An antibody against the bacterial transcriptional regulator SinR faced a site of mixed chemistry. Nonpolar side chains lay among lysines, arginines and acidic residues on helices and their connecting loops, so a binder had to cover hydrophobic surface while accommodating the charges around it.

Target sequence: MAKVNVKEYREKKNYTLRQLARISGVAKSTISKVENGRCSPSINTLEKIAIGLNVRITDLFESDYK

Starting antibody Fv: VH: QVQLQQSAAELARPGASVKMSCKASGYTFTYYQLHWVKQRPGQGLEWIGYILMFADYIEYNQNFKDKTTLTADKSSSTAYMQLNSLTSEDSAVYYCARANPRDPFAYWGQGTLVTVSA VL: DIVLTQSPASLAVSLGQRATISCRASESLIFLGINNLNWFQQTPGQPPKLLIYGASKLHSGVPARFSGSGSGTDFSLNIHPMEEDDTAMYFCQQSRKLPYTFGGGTKLEIK

All structures and binding effects here were predicted by computation, not measured. H: and L: mark the antibody's heavy and light chains, each numbered sequentially; unprefixed residues belong to SinR. Each design was built on and compared with the reference, the best sequence up to that point.

## Design 1

Under H:A55L and H:N100T, the predicted interface became far weaker. H:Ala55 in CDR-H2 had grazed Arg22, Ile23 and Gly25, while H:Asn100 in CDR-H3 had made a backbone hydrogen bond to Asn54. The variant could not be placed reliably on the target, and neither mutation could be blamed individually.

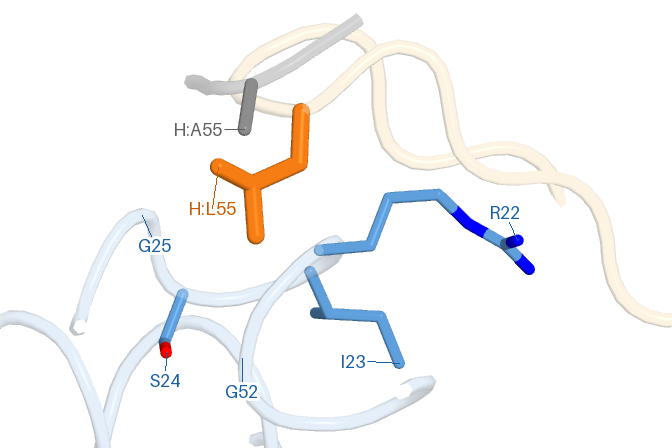
H:A55L near Arg22, Ile23 and Gly25, with the old side chain gray, the new one orange and target residues blue. Only one of the repeated predictions is pictured each time, with dashes for its possible hydrogen bonds; the text follows the consensus of the predictions, so the two can differ.

## Design 2

The predicted effect of H:P101G on binding was strongly negative. This CDR-H3 proline had rested against Val55 and Arg56; with glycine, no dependable binding mode emerged. The ring probably supplied both nonpolar surface and loop rigidity.

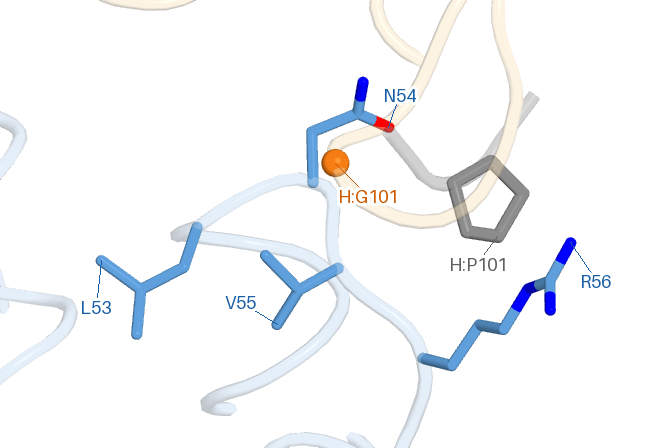
H:P101G, overlaid on the earlier pose, near Asn54, Val55 and Arg56.

## Design 3

In the H:L52F variant, the modelled hold on SinR was much weaker. Leucine had packed against Ile51 from CDR-H2, but phenylalanine left the antibody's placement uncertain. The rigid ring may have been too large for this space.

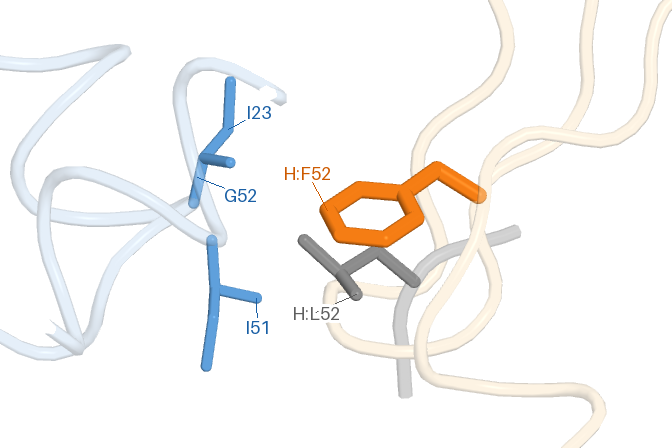
H:L52F near Ile23, Ile51 and Gly52.

## Design 4

With L:F31W in CDR-L1, predicted binding was about on par with the reference. Phenylalanine had covered Glu8, Tyr9 and Lys12. Tryptophan traded Tyr9 for Glu11 and hydrogen-bonded to the Glu8 backbone, while L:Leu32 also reached Glu8. Either ring apparently suited this helix face, and phenylalanine stayed.

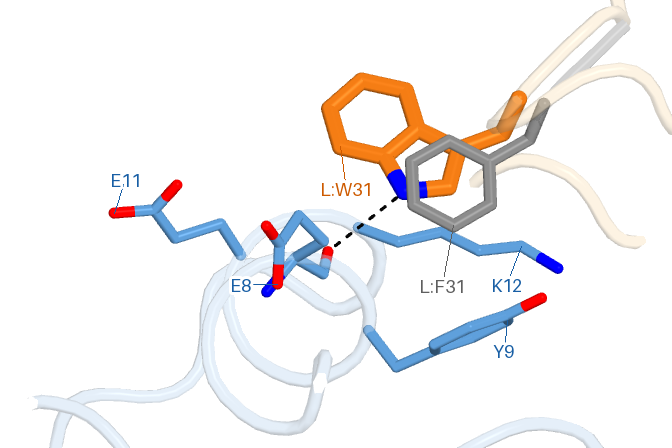
L:F31W beside Glu8, Tyr9, Glu11 and Lys12.

## Design 5

The calculations placed H:L52G with H:F54L below the reference. Glycine lost the Ile51 contact, and leucine kept Ser24 and Ile51 but no longer reached Lys48. H:Asp103 gained bonds to Lys13 and Asn54, which apparently did not offset the thinner CDR-H2 packing.

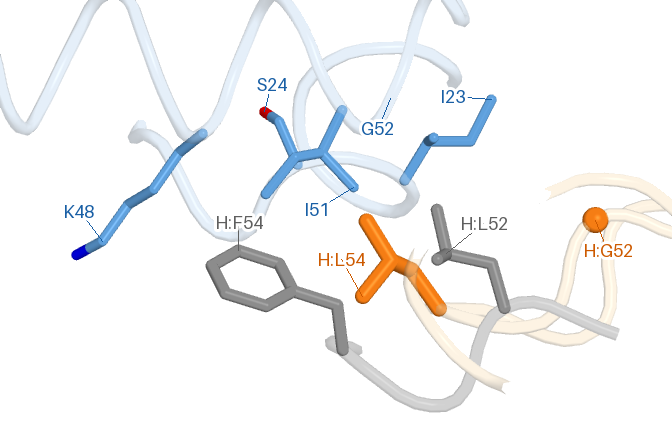
H:L52G and H:F54L near Ser24, Lys48 and Ile51.

## Design 6

When H:A55G and L:N36Y were introduced, the complex was predicted to be tighter. Where alanine had only brushed the target, glycine formed a backbone-to-backbone hydrogen bond with Ile23, although this did not persist in later models. In CDR-L1, tyrosine replaced a hydrogen bond to Lys12 with packing against it, and elsewhere H:Tyr57 gained a hydrogen bond to Gln19. The two contributions were inseparable, and both mutations entered the reference.

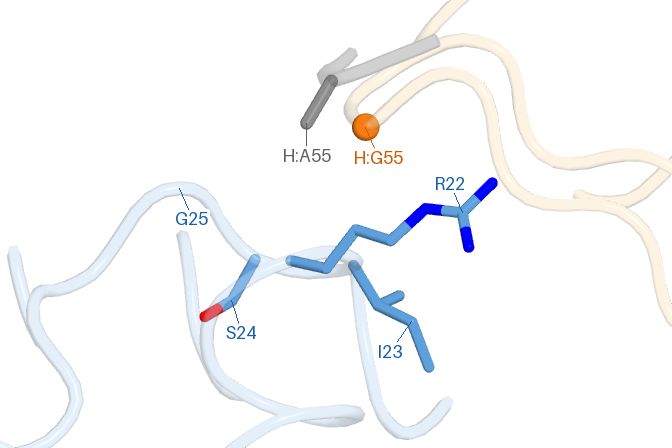
H:A55G beside Arg22, Ile23, Ser24 and Gly25.

## Design 7

Under H:N100E, the modelled interface grew stronger, and the mutation was retained. Both residues made the same backbone hydrogen bond to Asn54, so direct contacts did not explain the gain. The added negative charge may have complemented this lysine- and arginine-rich site from a distance.

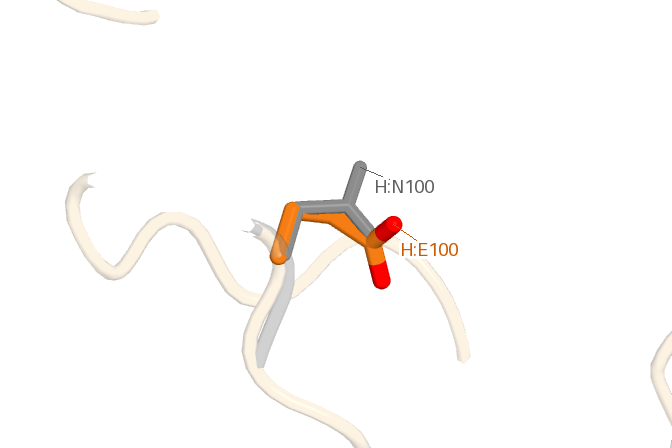
H:N100E, with no target residue close enough to be drawn.

## Design 8

The computed effect of H:F54V with L:Y53W was negative. Phenylalanine had spanned Ser24, Lys48 and Ile51, whereas valine only skimmed Ile23 and Ile51. Framework position L:53 hardly met Arg56 with either ring, making the lost heavy-chain packing the likelier cause.

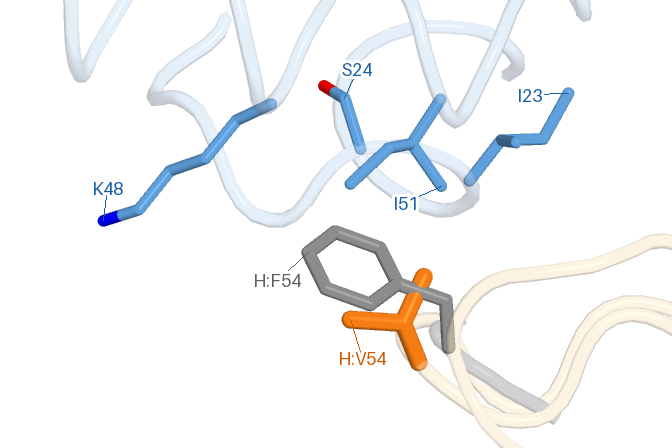
H:F54V near Ile23, Ser24, Lys48 and Ile51.

## Design 9

In the variant carrying H:Y57N and L:R96K, the predicted hold was essentially unchanged, so neither was kept. Asparagine in CDR-H2 retained tyrosine's packing on Ile23 but gave up Tyr15 and the hydrogen bond to Gln19, suggesting that these were dispensable. Lysine in CDR-L3 preserved the backbone hydrogen bond to Lys12.

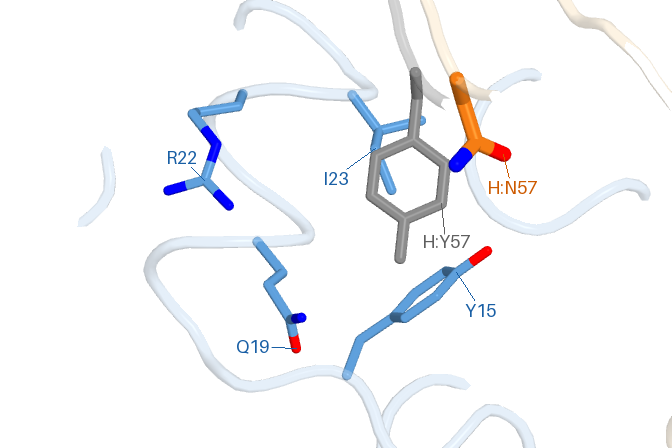
H:Y57N near Tyr15, Gln19, Arg22 and Ile23.

## Design 10

With H:E100L and L:Y100F, the antibody was expected to bind more loosely than the reference. Leucine kept the backbone bond to Asn54 but removed a negative charge. Phenylalanine in CDR-L3 lacked the hydroxyl for tyrosine's hydrogen bond to Lys13, and H:Tyr31 also slipped off Ile51. Either mutation could have contributed.

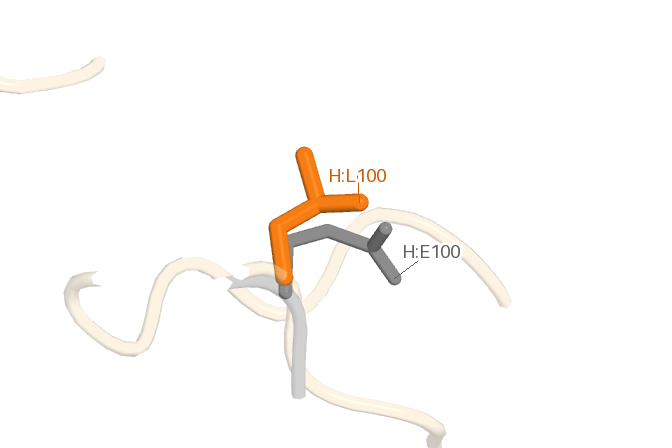
H:E100L, with no target residue within drawing range.

## Design 11

Prediction put H:G55S with L:R96K roughly level with the reference, which stood. Glycine had lain lightly against Arg22 and Ile23; serine packed on Ile23 and hydrogen-bonded to its backbone. Lysine again kept the bond to Lys12. A small polar residue thus seemed tolerable at H:55.

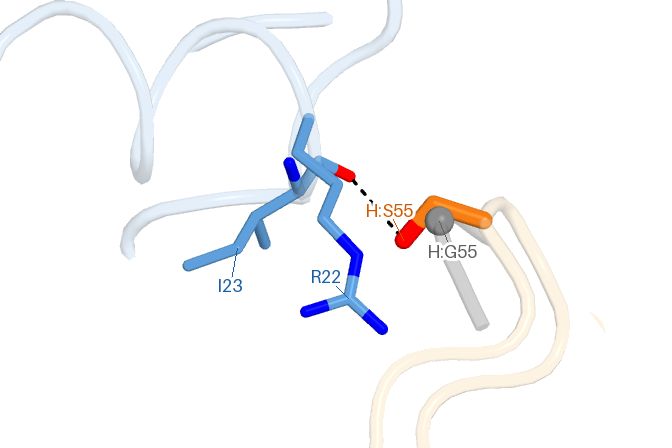
H:G55S beside Arg22 and Ile23.

## Design 12

When H:F54V and H:G55A were combined, the modelled complex was weaker. Alanine added packing on Ile23, but valine lost Ser24 and Lys48 and scarcely reached Ile51. Every design that shrank H:Phe54 had now fared worse, pointing to a need for its broad ring, although each carried a second mutation.

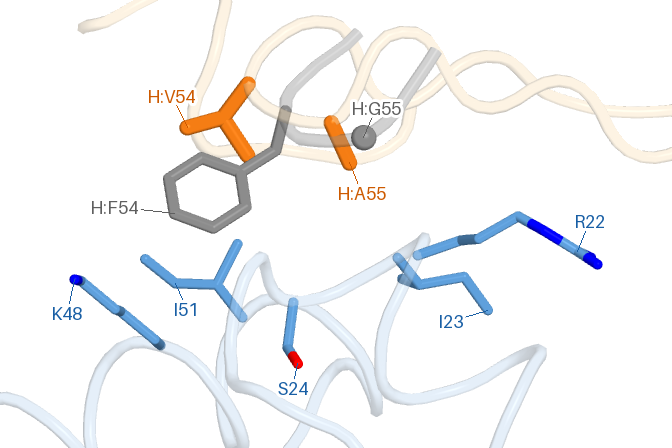
H:F54V and H:G55A near Ile23, Ser24, Lys48 and Ile51.

## Design 13

Under L:Y36D, the predicted interface weakened. Aspartate exchanged packing on Lys12 for a salt bridge, and L:Arg96 lost its backbone bond to that lysine, while H:Arg102 gained contacts with Tyr9 and Val55. The new ion pair may not have repaid the cost of stripping water from its charges.

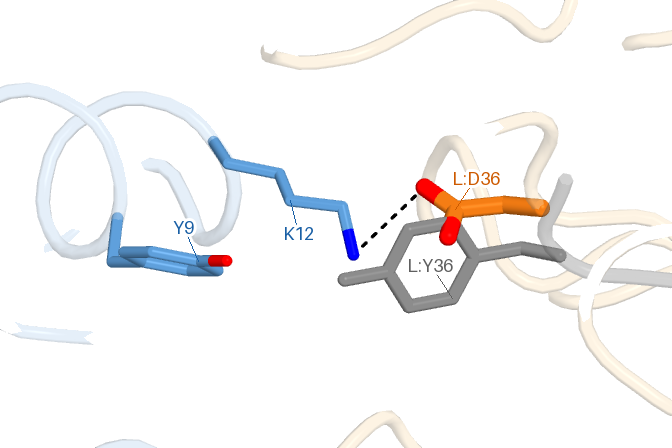
L:Y36D beside Tyr9 and Lys12.

## Design 14

The effect of H:Y57R on modelled binding was negative. Arginine still packed on Ile23 but lost Tyr15 and Gln19, and H:Leu52 came away from Ile51. Since asparagine had shed Tyr15 and Gln19 without apparent cost, the likelier problem was the new positive charge close to Arg22.

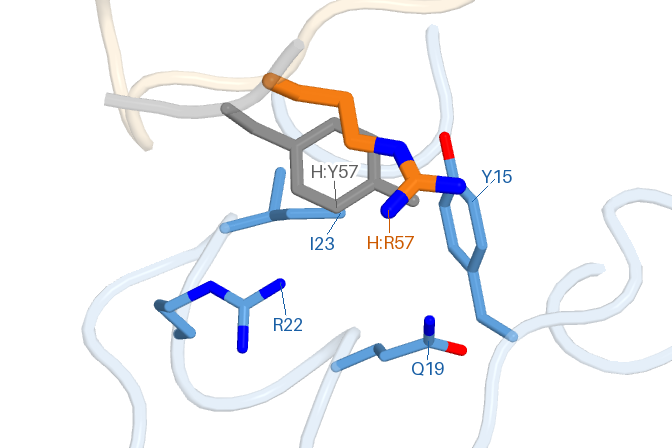
H:Y57R near Tyr15, Gln19, Arg22 and Ile23.

## Design 15

In the L:Y100E variant, the computed hold was about the same, and tyrosine remained. Glutamate made no lasting target contact, and both the hydrogen bond to Lys13 and the L:Arg96 bond to Lys12 disappeared. These bonds may have mattered little, or the negative charge may have compensated.

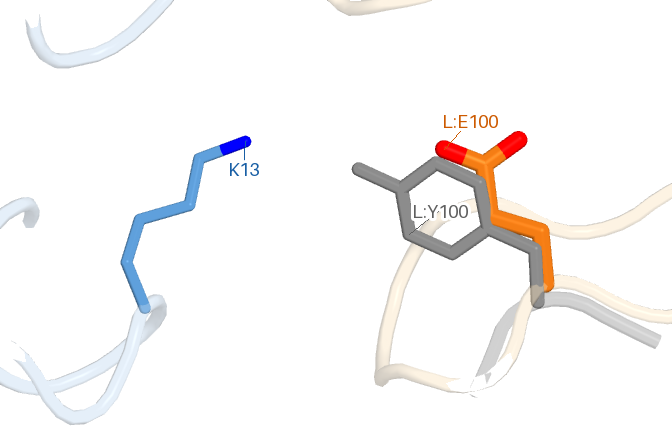
L:Y100E near Lys13.

## Design 16

With H:Y31L and H:R102Y, predicted binding fell far below the reference. Leucine in CDR-H1 largely lost tyrosine's packing on Ile51. In CDR-H3, tyrosine kept the backbone bond with Asn54 and contacted Val55 and Asp59, but gave up packing on Arg56 and replaced the Asp59 salt bridge with a hydrogen bond. Relieving the like-charge approach to Arg56 apparently could not balance the combined losses.

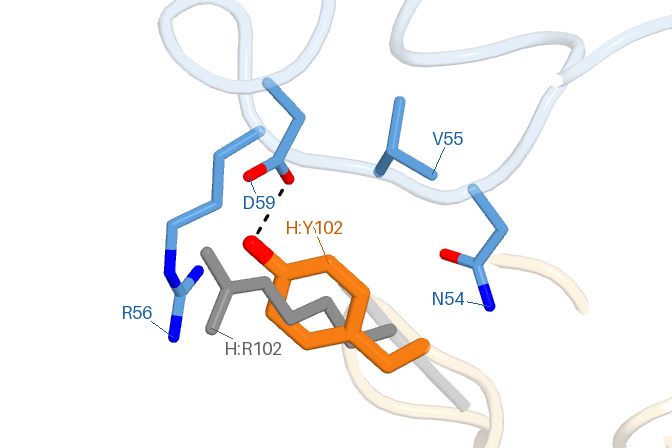
H:R102Y near Asn54, Val55, Arg56 and Asp59.

## Design 17

The calculations ranked H:Y57H with L:R96Y above the reference, and both were carried forward. Histidine kept only the Ile23 contact. Tyrosine retained the backbone bond to Lys12 and added packing against it, while L:Tyr36 left Lys12 and H:Leu52 left Ile51. Replacing a positive charge near that lysine with a ring plausibly helped, but neither mutation was tested alone.

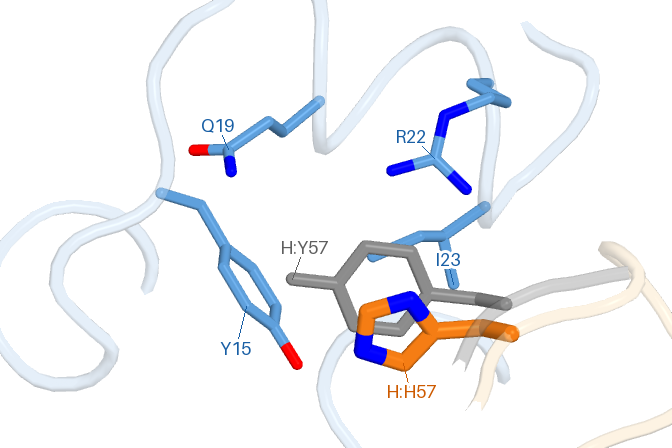
H:Y57H near Tyr15, Gln19, Arg22 and Ile23.

## Design 18

When H:D103A was introduced, the predicted complex was weaker. This CDR-H3 aspartate had formed a salt bridge with Lys13 and a hydrogen bond to Asn54, and alanine could make neither. Renewed packing of H:Leu52 on Ile51 and a hydrogen bond from L:Tyr53 to Arg56 seemingly fell short of replacing them.

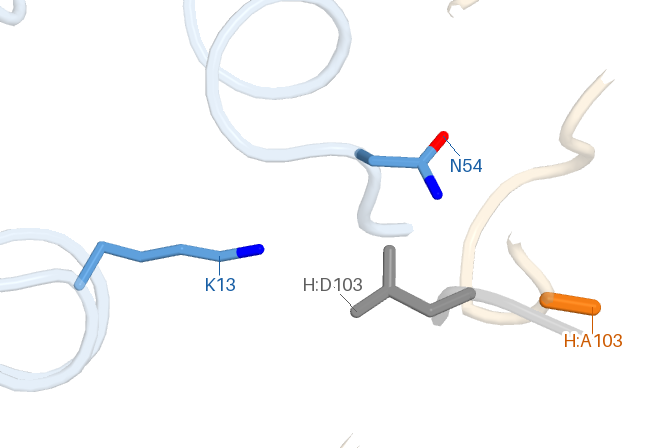
H:D103A near Lys13 and Asn54.

## What the site favored

Design 17 was the best overall, combining H:A55G, H:Y57H, H:N100E, L:N36Y and L:R96Y. It was predicted to bind far better than the starting antibody, with a confidently modelled interface.

Final sequence: VH: QVQLQQSAAELARPGASVKMSCKASGYTFTYYQLHWVKQRPGQGLEWIGYILMFGDHIEYNQNFKDKTTLTADKSSSTAYMQLNSLTSEDSAVYYCARAEPRDPFAYWGQGTLVTVSA VL: DIVLTQSPASLAVSLGQRATISCRASESLIFLGINYLNWFQQTPGQPPKLLIYGASKLHSGVPARFSGSGSGTDFSLNIHPMEEDDTAMYFCQQSYKLPYTFGGGTKLEIK

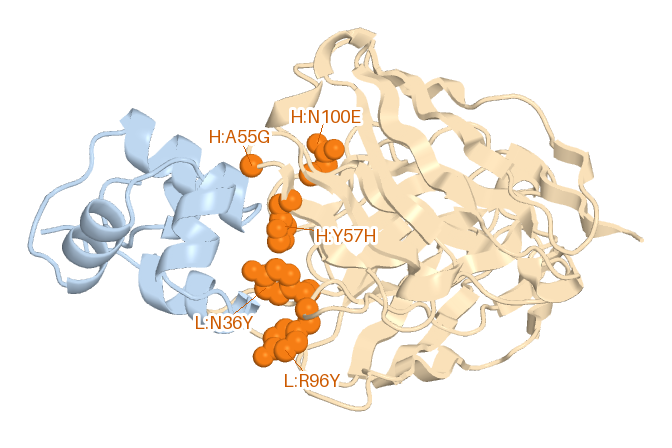
The final complex, with SinR pale blue, the antibody pale orange and side chains that differ from the start as orange spheres.

The predictions favored a CDR-H3 with an acidic residue at H:100, proline at H:101 against Val55 and Arg56, and aspartate at H:103 for Lys13 and Asn54. On evidence from paired mutations, they also favored arginine at H:102 opposite Asp59, aromatic rings at H:31 and H:54 over Ile51, a small residue at H:55 and a neutral one at H:57 beside Ile23. In the light chain, aromatics at L:31, L:36 and L:96 suited the region around Lys12.

The changes to avoid were glycine at H:101, phenylalanine at H:52, a smaller side chain at H:54, positive charge near Arg22 and loss of the H:103 carboxylate. Negative charge was predicted to help only in the right place: it was favored in CDR-H3 but disfavored at L:36, even though it formed a salt bridge there.